A loop tyrosine sits among the residues that form this site on the FR47-like protein, along with a nonpolar patch and several charged side chains. An 86-residue minibinder meets that surface mainly through two helices. All structures here are predicted, and the binding outcomes are computed from them rather than measured.

Target sequence: MIGPMDDRAAALLPEFLYEVIFQPEEGKRLPRTVIRQPELWRYIEGFGGRPGDCGMAAVIDGTVVGAAWSRLMRGYGYVDDGTPELAVALYPGYRGRGIGGRLLRALFAELRDRGFRSVSLSVQHANPAHALYRRLGFVEVRAMPDESIMTLRLAADDGVR

Starting binder: GFEERFEAEAEKLLNNLRQALQMHREEVEAGSGDTPEQQAEPVDQIIFRYQIQAYNLISKYEDKVDPDAIGRFQQAFADIVEDFKQ

Folding the sequences together gives this model.
């Protein structure tokens, strides 16, 4: 079941933020304290308290298993002050089941309803999520050697019901 | 071998870091980027992104290559950052 992020889901954002970090399977996992670095912590610090904060959670058998959330901020996917940057994560055992796509579509609908015209993200090219974002209609607006900033228009034709 | 693969991956990472920092400098110097694609990413964010990649690279090879090779990579990374900030 996909729905708005409640307090229980919001309390799990540190765990989901860690899962957002792209880590190849070879080598040691980063220490969990890495999420406290300002470059990452800004994605979740006081979430719900800033204008434009918006989040969706996935619940399976009473357990929150993933989240998609967005925030107006100057993060890795920043394009302008009116475009929120999103993040999405699932616990590893729940990936590859279409849940990420459903989370994102629910987030897009809520952002559209709130009047946002676009949403952005940053994705490393080696990250499998890159292909998901392309299928969802994101387009690259800035390419770095190993990473891209992508945007999705939340256009008026998407607002026709 | 492992040494040759490590050196190739390290060189690619260092070149990507240099390129990302240079792109940021050029965007700042241009000052009048009119499109979202032209907006600069903060220097600290760029460095941090590549520090994460460096950690992963080192952990992948630390048991497979001479520690001196890892030390040279770490020093080269630090030198790039230091030179950029001058």
């Amino acid at each position: 079941m996909i729905g708005p992020m409640d307090d229980r889901a919001a309390a799990l954002l540190p765990e989901f933020l860690y899962e957002v970090i792209f880590q190849p399977e070879e080598g040691k996992r980063l220490p969990r304290t890495v999420i406290r670095q300002p470059e990452l912590w800004r994605y979740i610090e006081g979430f719900g308290g800033r204008p434009g904060d918006c989040g969706m959670a996935a619940v399976i058998d009473g357990t929150v298993v993933g989240a998609a959330w967005s925030r107006l901020m100057r993060g890795y996917g920043y394009v302008d002050d009116g475009t929120p940057e999103l993040a999405v994560a699932l616990y590893p055992g729940y990936r590859g089941r279409g849940i990420g796509g459903r989370l994102l579509r629910a987030l897009f609908a809520e952002l559209r309803d709130r009047g946002f015209r676009s949403v952005s993200l940053s994705v490393q090219h080696a990250n499998p999520a890159h292909a998901l974002y392309r299928r969802l209609g994101f387009v690259e607006v800035r390419a770095m050697p190993d990473e891209s900033i992508m945007t999705l228009r939340l256009a008026a034709d998407d607002g026709v019901r | 071998g492992f040494e040759e693969r490590f050196e190739a991956e390290a060189e690619k990472l260092l070149n990507n870091l240099r390129q990302a920092l240079q792109m940021h400098r050029e965007e700042v110097e241009a000052g009048s980027g009119d499109t979202p694609e032209q907006q600069a990413e903060p220097v600290d964010q760029i460095i941090f992104r590549y520090q994460i990649q460096a950690y992963n690279l080192i952990s992948k090879y630390e048991d497979k290559v001479d520690p001196d090779a890892i030390g040279r990579f770490q020093q080269a990374f630090a030198d790039i950052v230091e030179d950029f900030k001058q």

Edits are always made to the binder, and each variant is built on and compared with the template, the best design so far.

## Variant 1

Problem: Does Lys60Tyr cost any binding to the target?

Solution: Yes, predicted binding falls, so the template stays. In binder helix 2, Lys60 forms a salt bridge with target Glu26. Tyrosine still rests against that glutamate but cannot pair with its charge, which probably explains the loss.

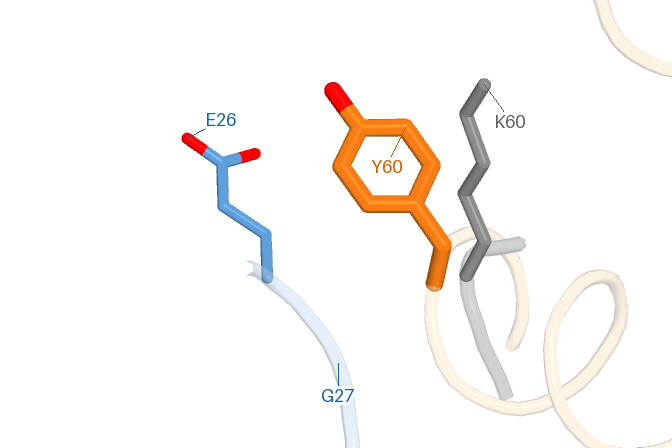
Lys60Tyr, with the old side chain gray, the new one orange, and target Glu26 and Gly27 blue. Throughout, dashed lines are the polar contacts of just the one model drawn; the discussion ignores those that don't recur across predictions.

## Variant 2

Problem: Does the Glu27Lys, Arg49Tyr, Tyr50Glu variant bind more tightly than the template?

Solution: No, modelled binding is weaker. Binder Glu27, in helix 1, and Arg49, in helix 2, give up salt bridges to target Arg142 and Glu147 respectively, and the new lysine faces a like charge. Position 50 loses its hydrogen bond to target Asp146. Any of these could contribute.

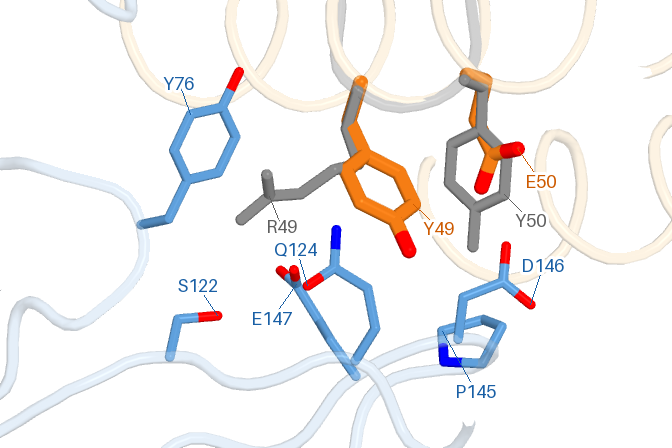
Arg49Tyr and Tyr50Glu with target Tyr76, Gln124, Asp146 and Glu147.

## Variant 3

Problem: Could Gln19Leu, Glu27Trp, Gln39Phe and Arg49Trp boost affinity?

Solution: No, they are predicted to reduce it greatly. The same two salt bridges vanish and the binder shifts: position 19 leaves target Pro145 for Arg36 and Pro38, while position 49 leaves target Tyr76 for Leu30, Pro31 and Val34. The charge pairs may help set the binder's orientation.

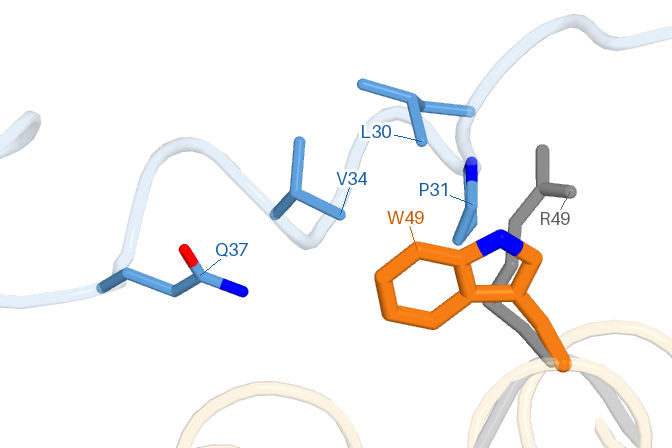
Arg49Trp with target Leu30, Pro31 and Val34, the old binder overlaid on the new pose.

## Variant 4

Problem: Is the Phe48Asn variant worse at binding than the template?

Solution: Yes, far worse in the prediction. Binder Phe48 lies against target Val34, Gln37, Glu39 and Leu40. Asparagine hydrogen-bonds to target Gln37 and Tyr76 but no longer reaches the valine or leucine. Those polar bonds seem a poor substitute for nonpolar packing.

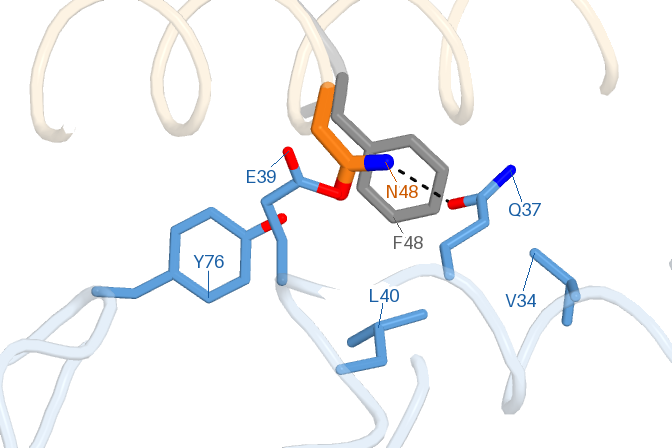
Phe48Asn with target Val34, Gln37, Glu39, Leu40 and Tyr76.

## Variant 5

Problem: Do Asn16Ala, Ala20Leu, Pro36Val and Gln45Arg strengthen or weaken the complex?

Solution: They weaken it in the model. Binder Arg45 hydrogen-bonds to the backbone of target Arg74 but brings positive charge near target Arg42. Binder Ala16 still touches target Pro145, Leu20 settles against target Met144, and Val36 has no lasting partner. Repulsion may contribute, as may contacts that binder Tyr50 and Gln53 lose with target Asp146.

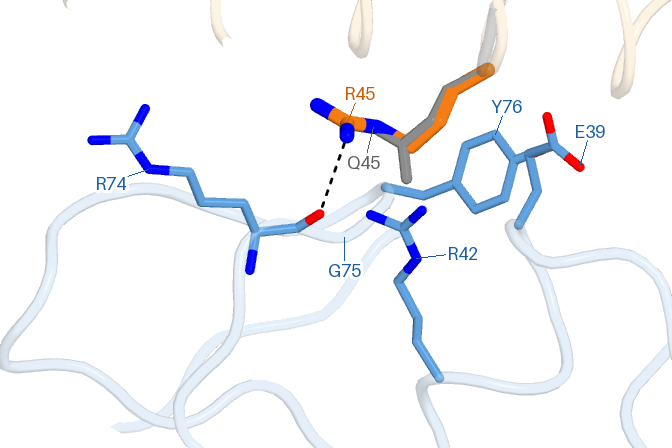
Gln45Arg with target Glu39, Arg42, Arg74 and Tyr76.

## Variant 6

Problem: Do Glu37Ala, Phe48Tyr, Arg49Tyr and Ser59Trp cost any binding?

Solution: Yes, the predicted loss is large. The binder cannot be placed reliably, so contacts offer no explanation. Chemically, tyrosine cannot preserve the salt bridge from binder Arg49 to target Glu147, but no single edit can be blamed.

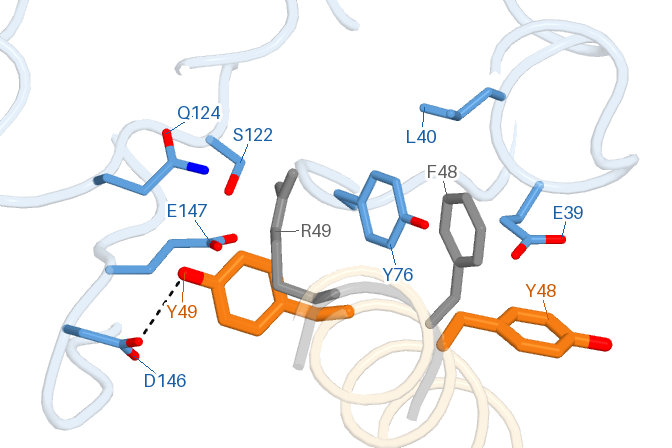
Arg49Tyr and Phe48Tyr with target Glu39, Leu40, Tyr76 and Glu147.

## Variant 7

Problem: Does the Glu37Pro, Gln39Asn, Glu41Gln, Arg49Glu variant bind more tightly than the template?

Solution: No, computed binding is much weaker. Binder Glu49 still touches target Tyr76, but puts negative charge beside target Asp146 and Glu147, where arginine made a salt bridge. New hydrogen bonds from binder Asn39 and Gln41 do not compensate. Charge reversal is a plausible cause, though the proline could also disturb helix 2.

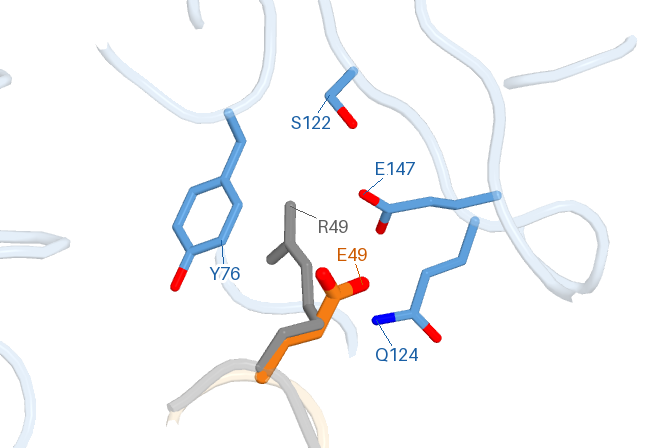
Arg49Glu with target Tyr76, Ser122, Gln124 and Glu147.

## Variant 8

Problem: Could Glu37Phe, Gln39Leu and Phe48Ile boost affinity?

Solution: No, expected affinity drops sharply. No trustworthy arrangement of the complex emerges, leaving the cause open. Of the three original residues, only Phe48 consistently touches the target, and isoleucine, branched close to the backbone, may fit its place poorly.

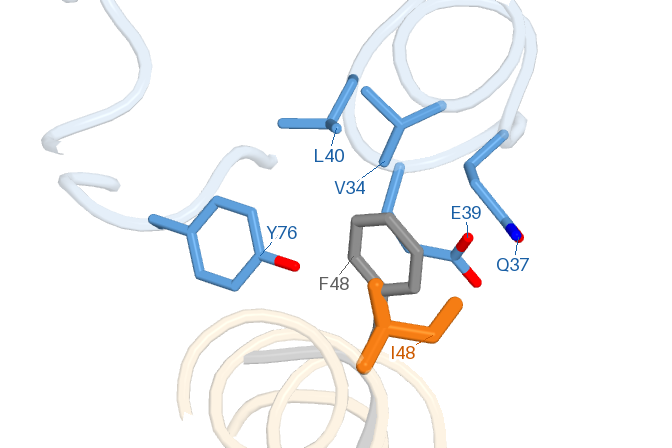
Phe48Ile with target Val34, Gln37, Glu39 and Leu40.

## Variant 9

Problem: Is the Glu37Arg, Phe48Leu, Gln53Glu variant worse at binding than the template?

Solution: No, they are predicted to be comparable, and the template stays. Binder Leu48 keeps the packing against target Gln37, Glu39 and Leu40, suggesting that a ring is optional. Position 53 trades its hydrogen bond to target Asp146 for one to target Gln124, while placing a like charge near the aspartate. Binder Arg37 only grazes the target.

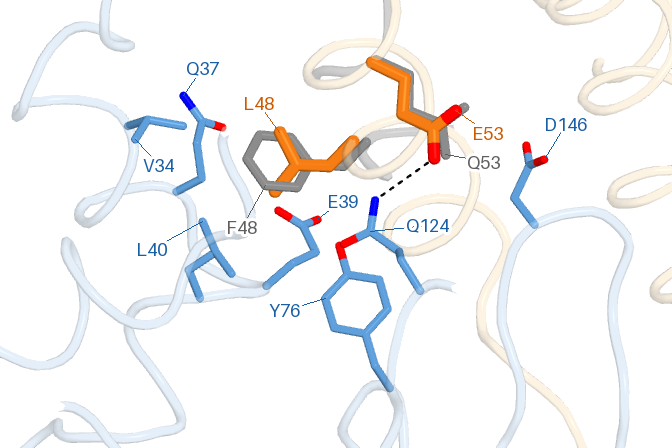
Phe48Leu and Gln53Glu with target Gln37, Leu40, Gln124 and Asp146.

## Variant 10

Problem: Do Gln19Asn, Gln39Glu, Glu41Asn and Tyr50Phe strengthen or weaken the complex?

Solution: Neither, by prediction, and they are not kept. Binder Phe50 rests on target Asp146 without tyrosine's hydrogen bond, so the hydroxyl appears dispensable. Binder Asn19 retains contact with target Pro145, and positions 39 and 41 remain marginal.

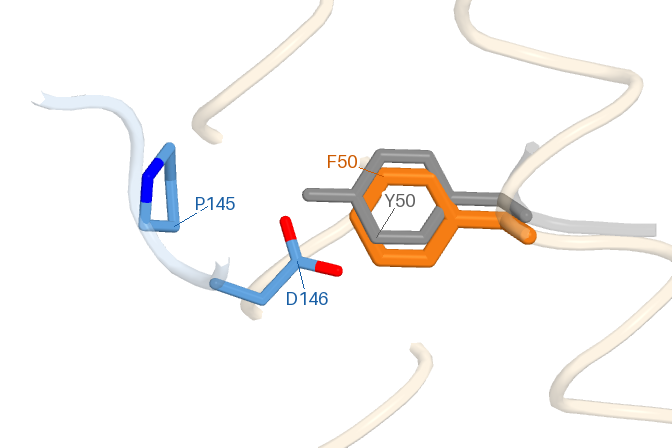
Tyr50Phe with target Pro145 and Asp146.

## Variant 11

Problem: Do Glu37Met, Gln45Tyr, Ile52Ser and Gln53Arg cost any binding?

Solution: Yes, much of the modelled binding is lost. The new contacts do not explain this: binder Tyr45 hydrogen-bonds to target Arg42, and binder Arg53 forms salt bridges with target Asp146 and Glu147. One possibility is that small, polar serine covers target Leu30 less well than isoleucine, although both touch it.

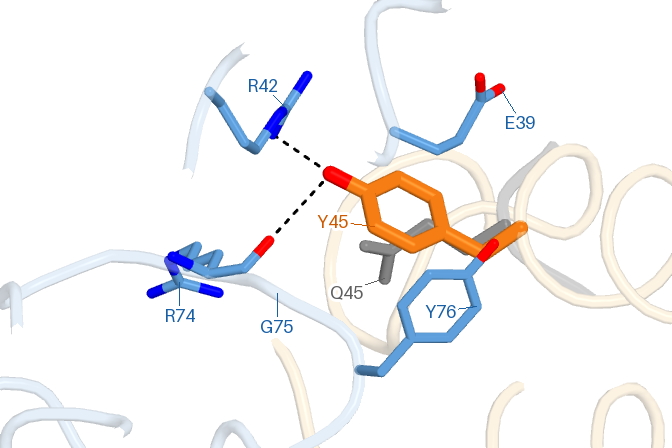
Gln45Tyr with target Glu39, Arg42, Arg74 and Tyr76.

## Variant 12

Problem: Does the Glu41Val variant bind more tightly than the template?

Solution: No, predicted binding is essentially unchanged, and the edit is dropped. Glutamate only brushes target Tyr76 and Arg142, and valine only brushes target Gly75. Binder Gln45 picks up contacts without evident benefit.

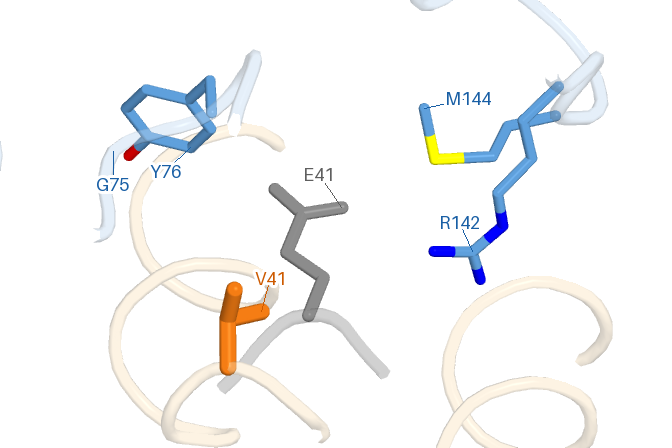
Glu41Val with target Gly75, Tyr76 and Arg142.

## Variant 13

Problem: Could Asp44Arg boost affinity?

Solution: Yes, predicted affinity rises, and this variant becomes the template. Both side chains hardly reach target Glu39 from helix 2, but replacing a negative charge with a positive one near that glutamate plausibly helps. Binder Gln45 also gains a hydrogen bond to the backbone of target Arg74.

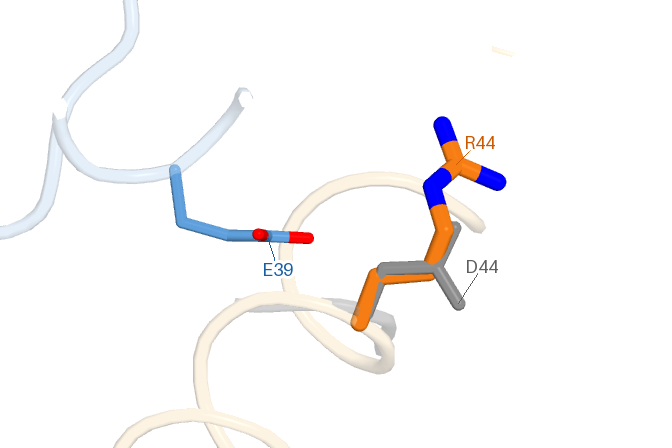
Asp44Arg with target Glu39.

## Variant 14

Problem: Is the Ala20Lys, Asn56Leu, Ser59Thr variant worse at binding than the template?

Solution: No, it is computed to be better, and all three edits carry forward. Where alanine scarcely reached the target, binder Lys20 extends from helix 1 into salt bridges with target Asp146 and Glu147. Binder Leu56 replaces glancing contacts with packing against target Gln23 and Leu30, while threonine keeps serine's hydrogen bond to the backbone of target Lys28. Charge pairing and packing may both help.

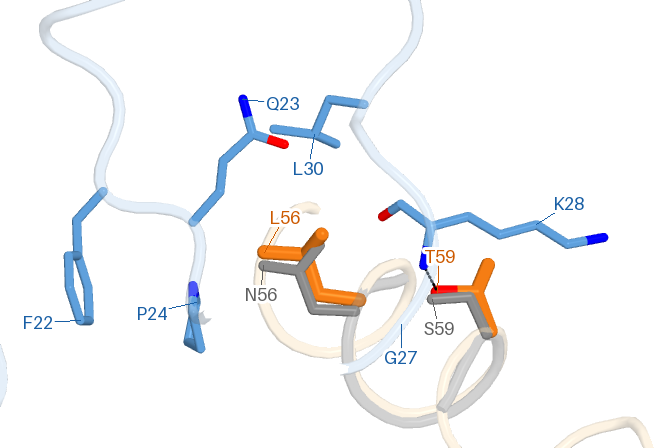
Asn56Leu and Ser59Thr with target Gln23, Lys28 and Leu30.

## Variant 15

Problem: Do Pro42Ala, Val43Leu, Phe48Leu and Tyr50Met strengthen or weaken the complex?

Solution: They strengthen the predicted complex and enter the template. Binder Leu48 keeps most of phenylalanine's partners, Met50 largely lets go of target Asp146, and binder Arg44 now forms a salt bridge with target Glu39. Positions 42 and 43 make no lasting target contact, but alanine and leucine favor helices more than proline and valine do. A steadier helix 2 is one possible explanation.

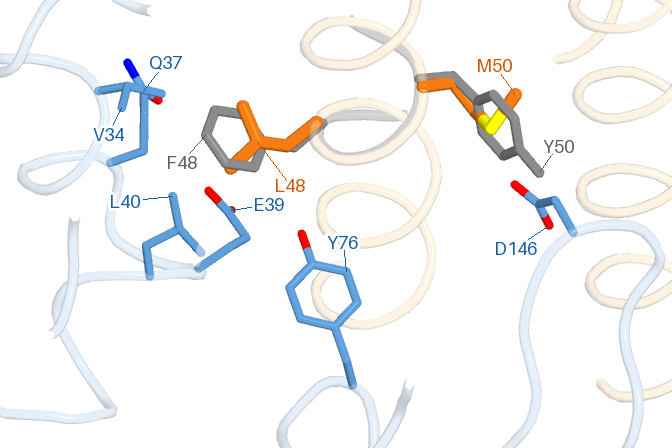
Phe48Leu and Tyr50Met with target Gln37, Glu39, Leu40 and Asp146.

## Variant 16

Problem: Do Arg44Asp, Gln45Leu, Leu48Phe and Thr59Ser cost any binding?

Solution: No, predicted binding holds, and the template stays. Position 44 swaps its salt bridge with target Glu39 for a like-charge approach. Binder Leu45 loses the hydrogen bond to target Arg74 but keeps its packing and its backbone bond to target Tyr76. Positions 48 and 59 retain their partners. The contacts do not show why the losses are tolerated.

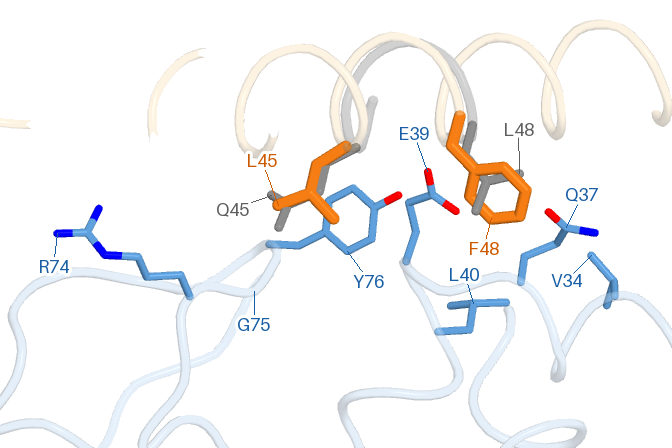
Gln45Leu and Leu48Phe with target Glu39, Leu40, Arg74 and Tyr76.

## The resulting design

Variant 15 is the best overall, with far better predicted binding than the start. It carries Ala20Lys, Pro42Ala, Val43Leu, Asp44Arg, Phe48Leu, Tyr50Met, Asn56Leu and Ser59Thr.

Final binder: GFEERFEAEAEKLLNNLRQKLQMHREEVEAGSGDTPEQQAEALRQIILRMQIQAYLLITKYEDKVDPDAIGRFQQAFADIVEDFKQ

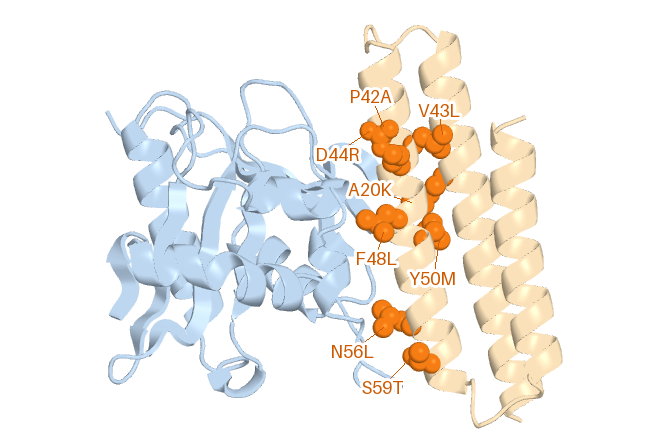
The whole final complex, with the target pale blue, the binder pale orange, and side chains that differ from the start as orange spheres.

## What this target wants

The predictions favor a nonpolar stripe along binder helix 2: leucine or phenylalanine at 48 against target Leu40, and binder Ile52, Tyr55 and Leu56 around target Leu30. Binder Gln45 fits against target Gly75 and Tyr76, and serine or threonine at 59 bonds to the backbone of target Lys28.

Around that stripe, they favor complementary charges. Binder Lys20 and Arg49 face the target's Asp146 and Glu147 pair, binder Lys60 meets target Glu26, and binder Glu27 meets target Arg142. Arginine at 44, near target Glu39, helps as a lone edit, though its reversal is tolerated alongside other edits. Binder positions 41 and 50 allow some latitude.

The predictions argue against asparagine at binder position 48 and tyrosine at 60. More tentatively, since these edits never come alone, they disfavor replacing binder Arg49 or Glu27, and placing isoleucine or tyrosine at 48, arginine or tyrosine at 45, or serine at 52.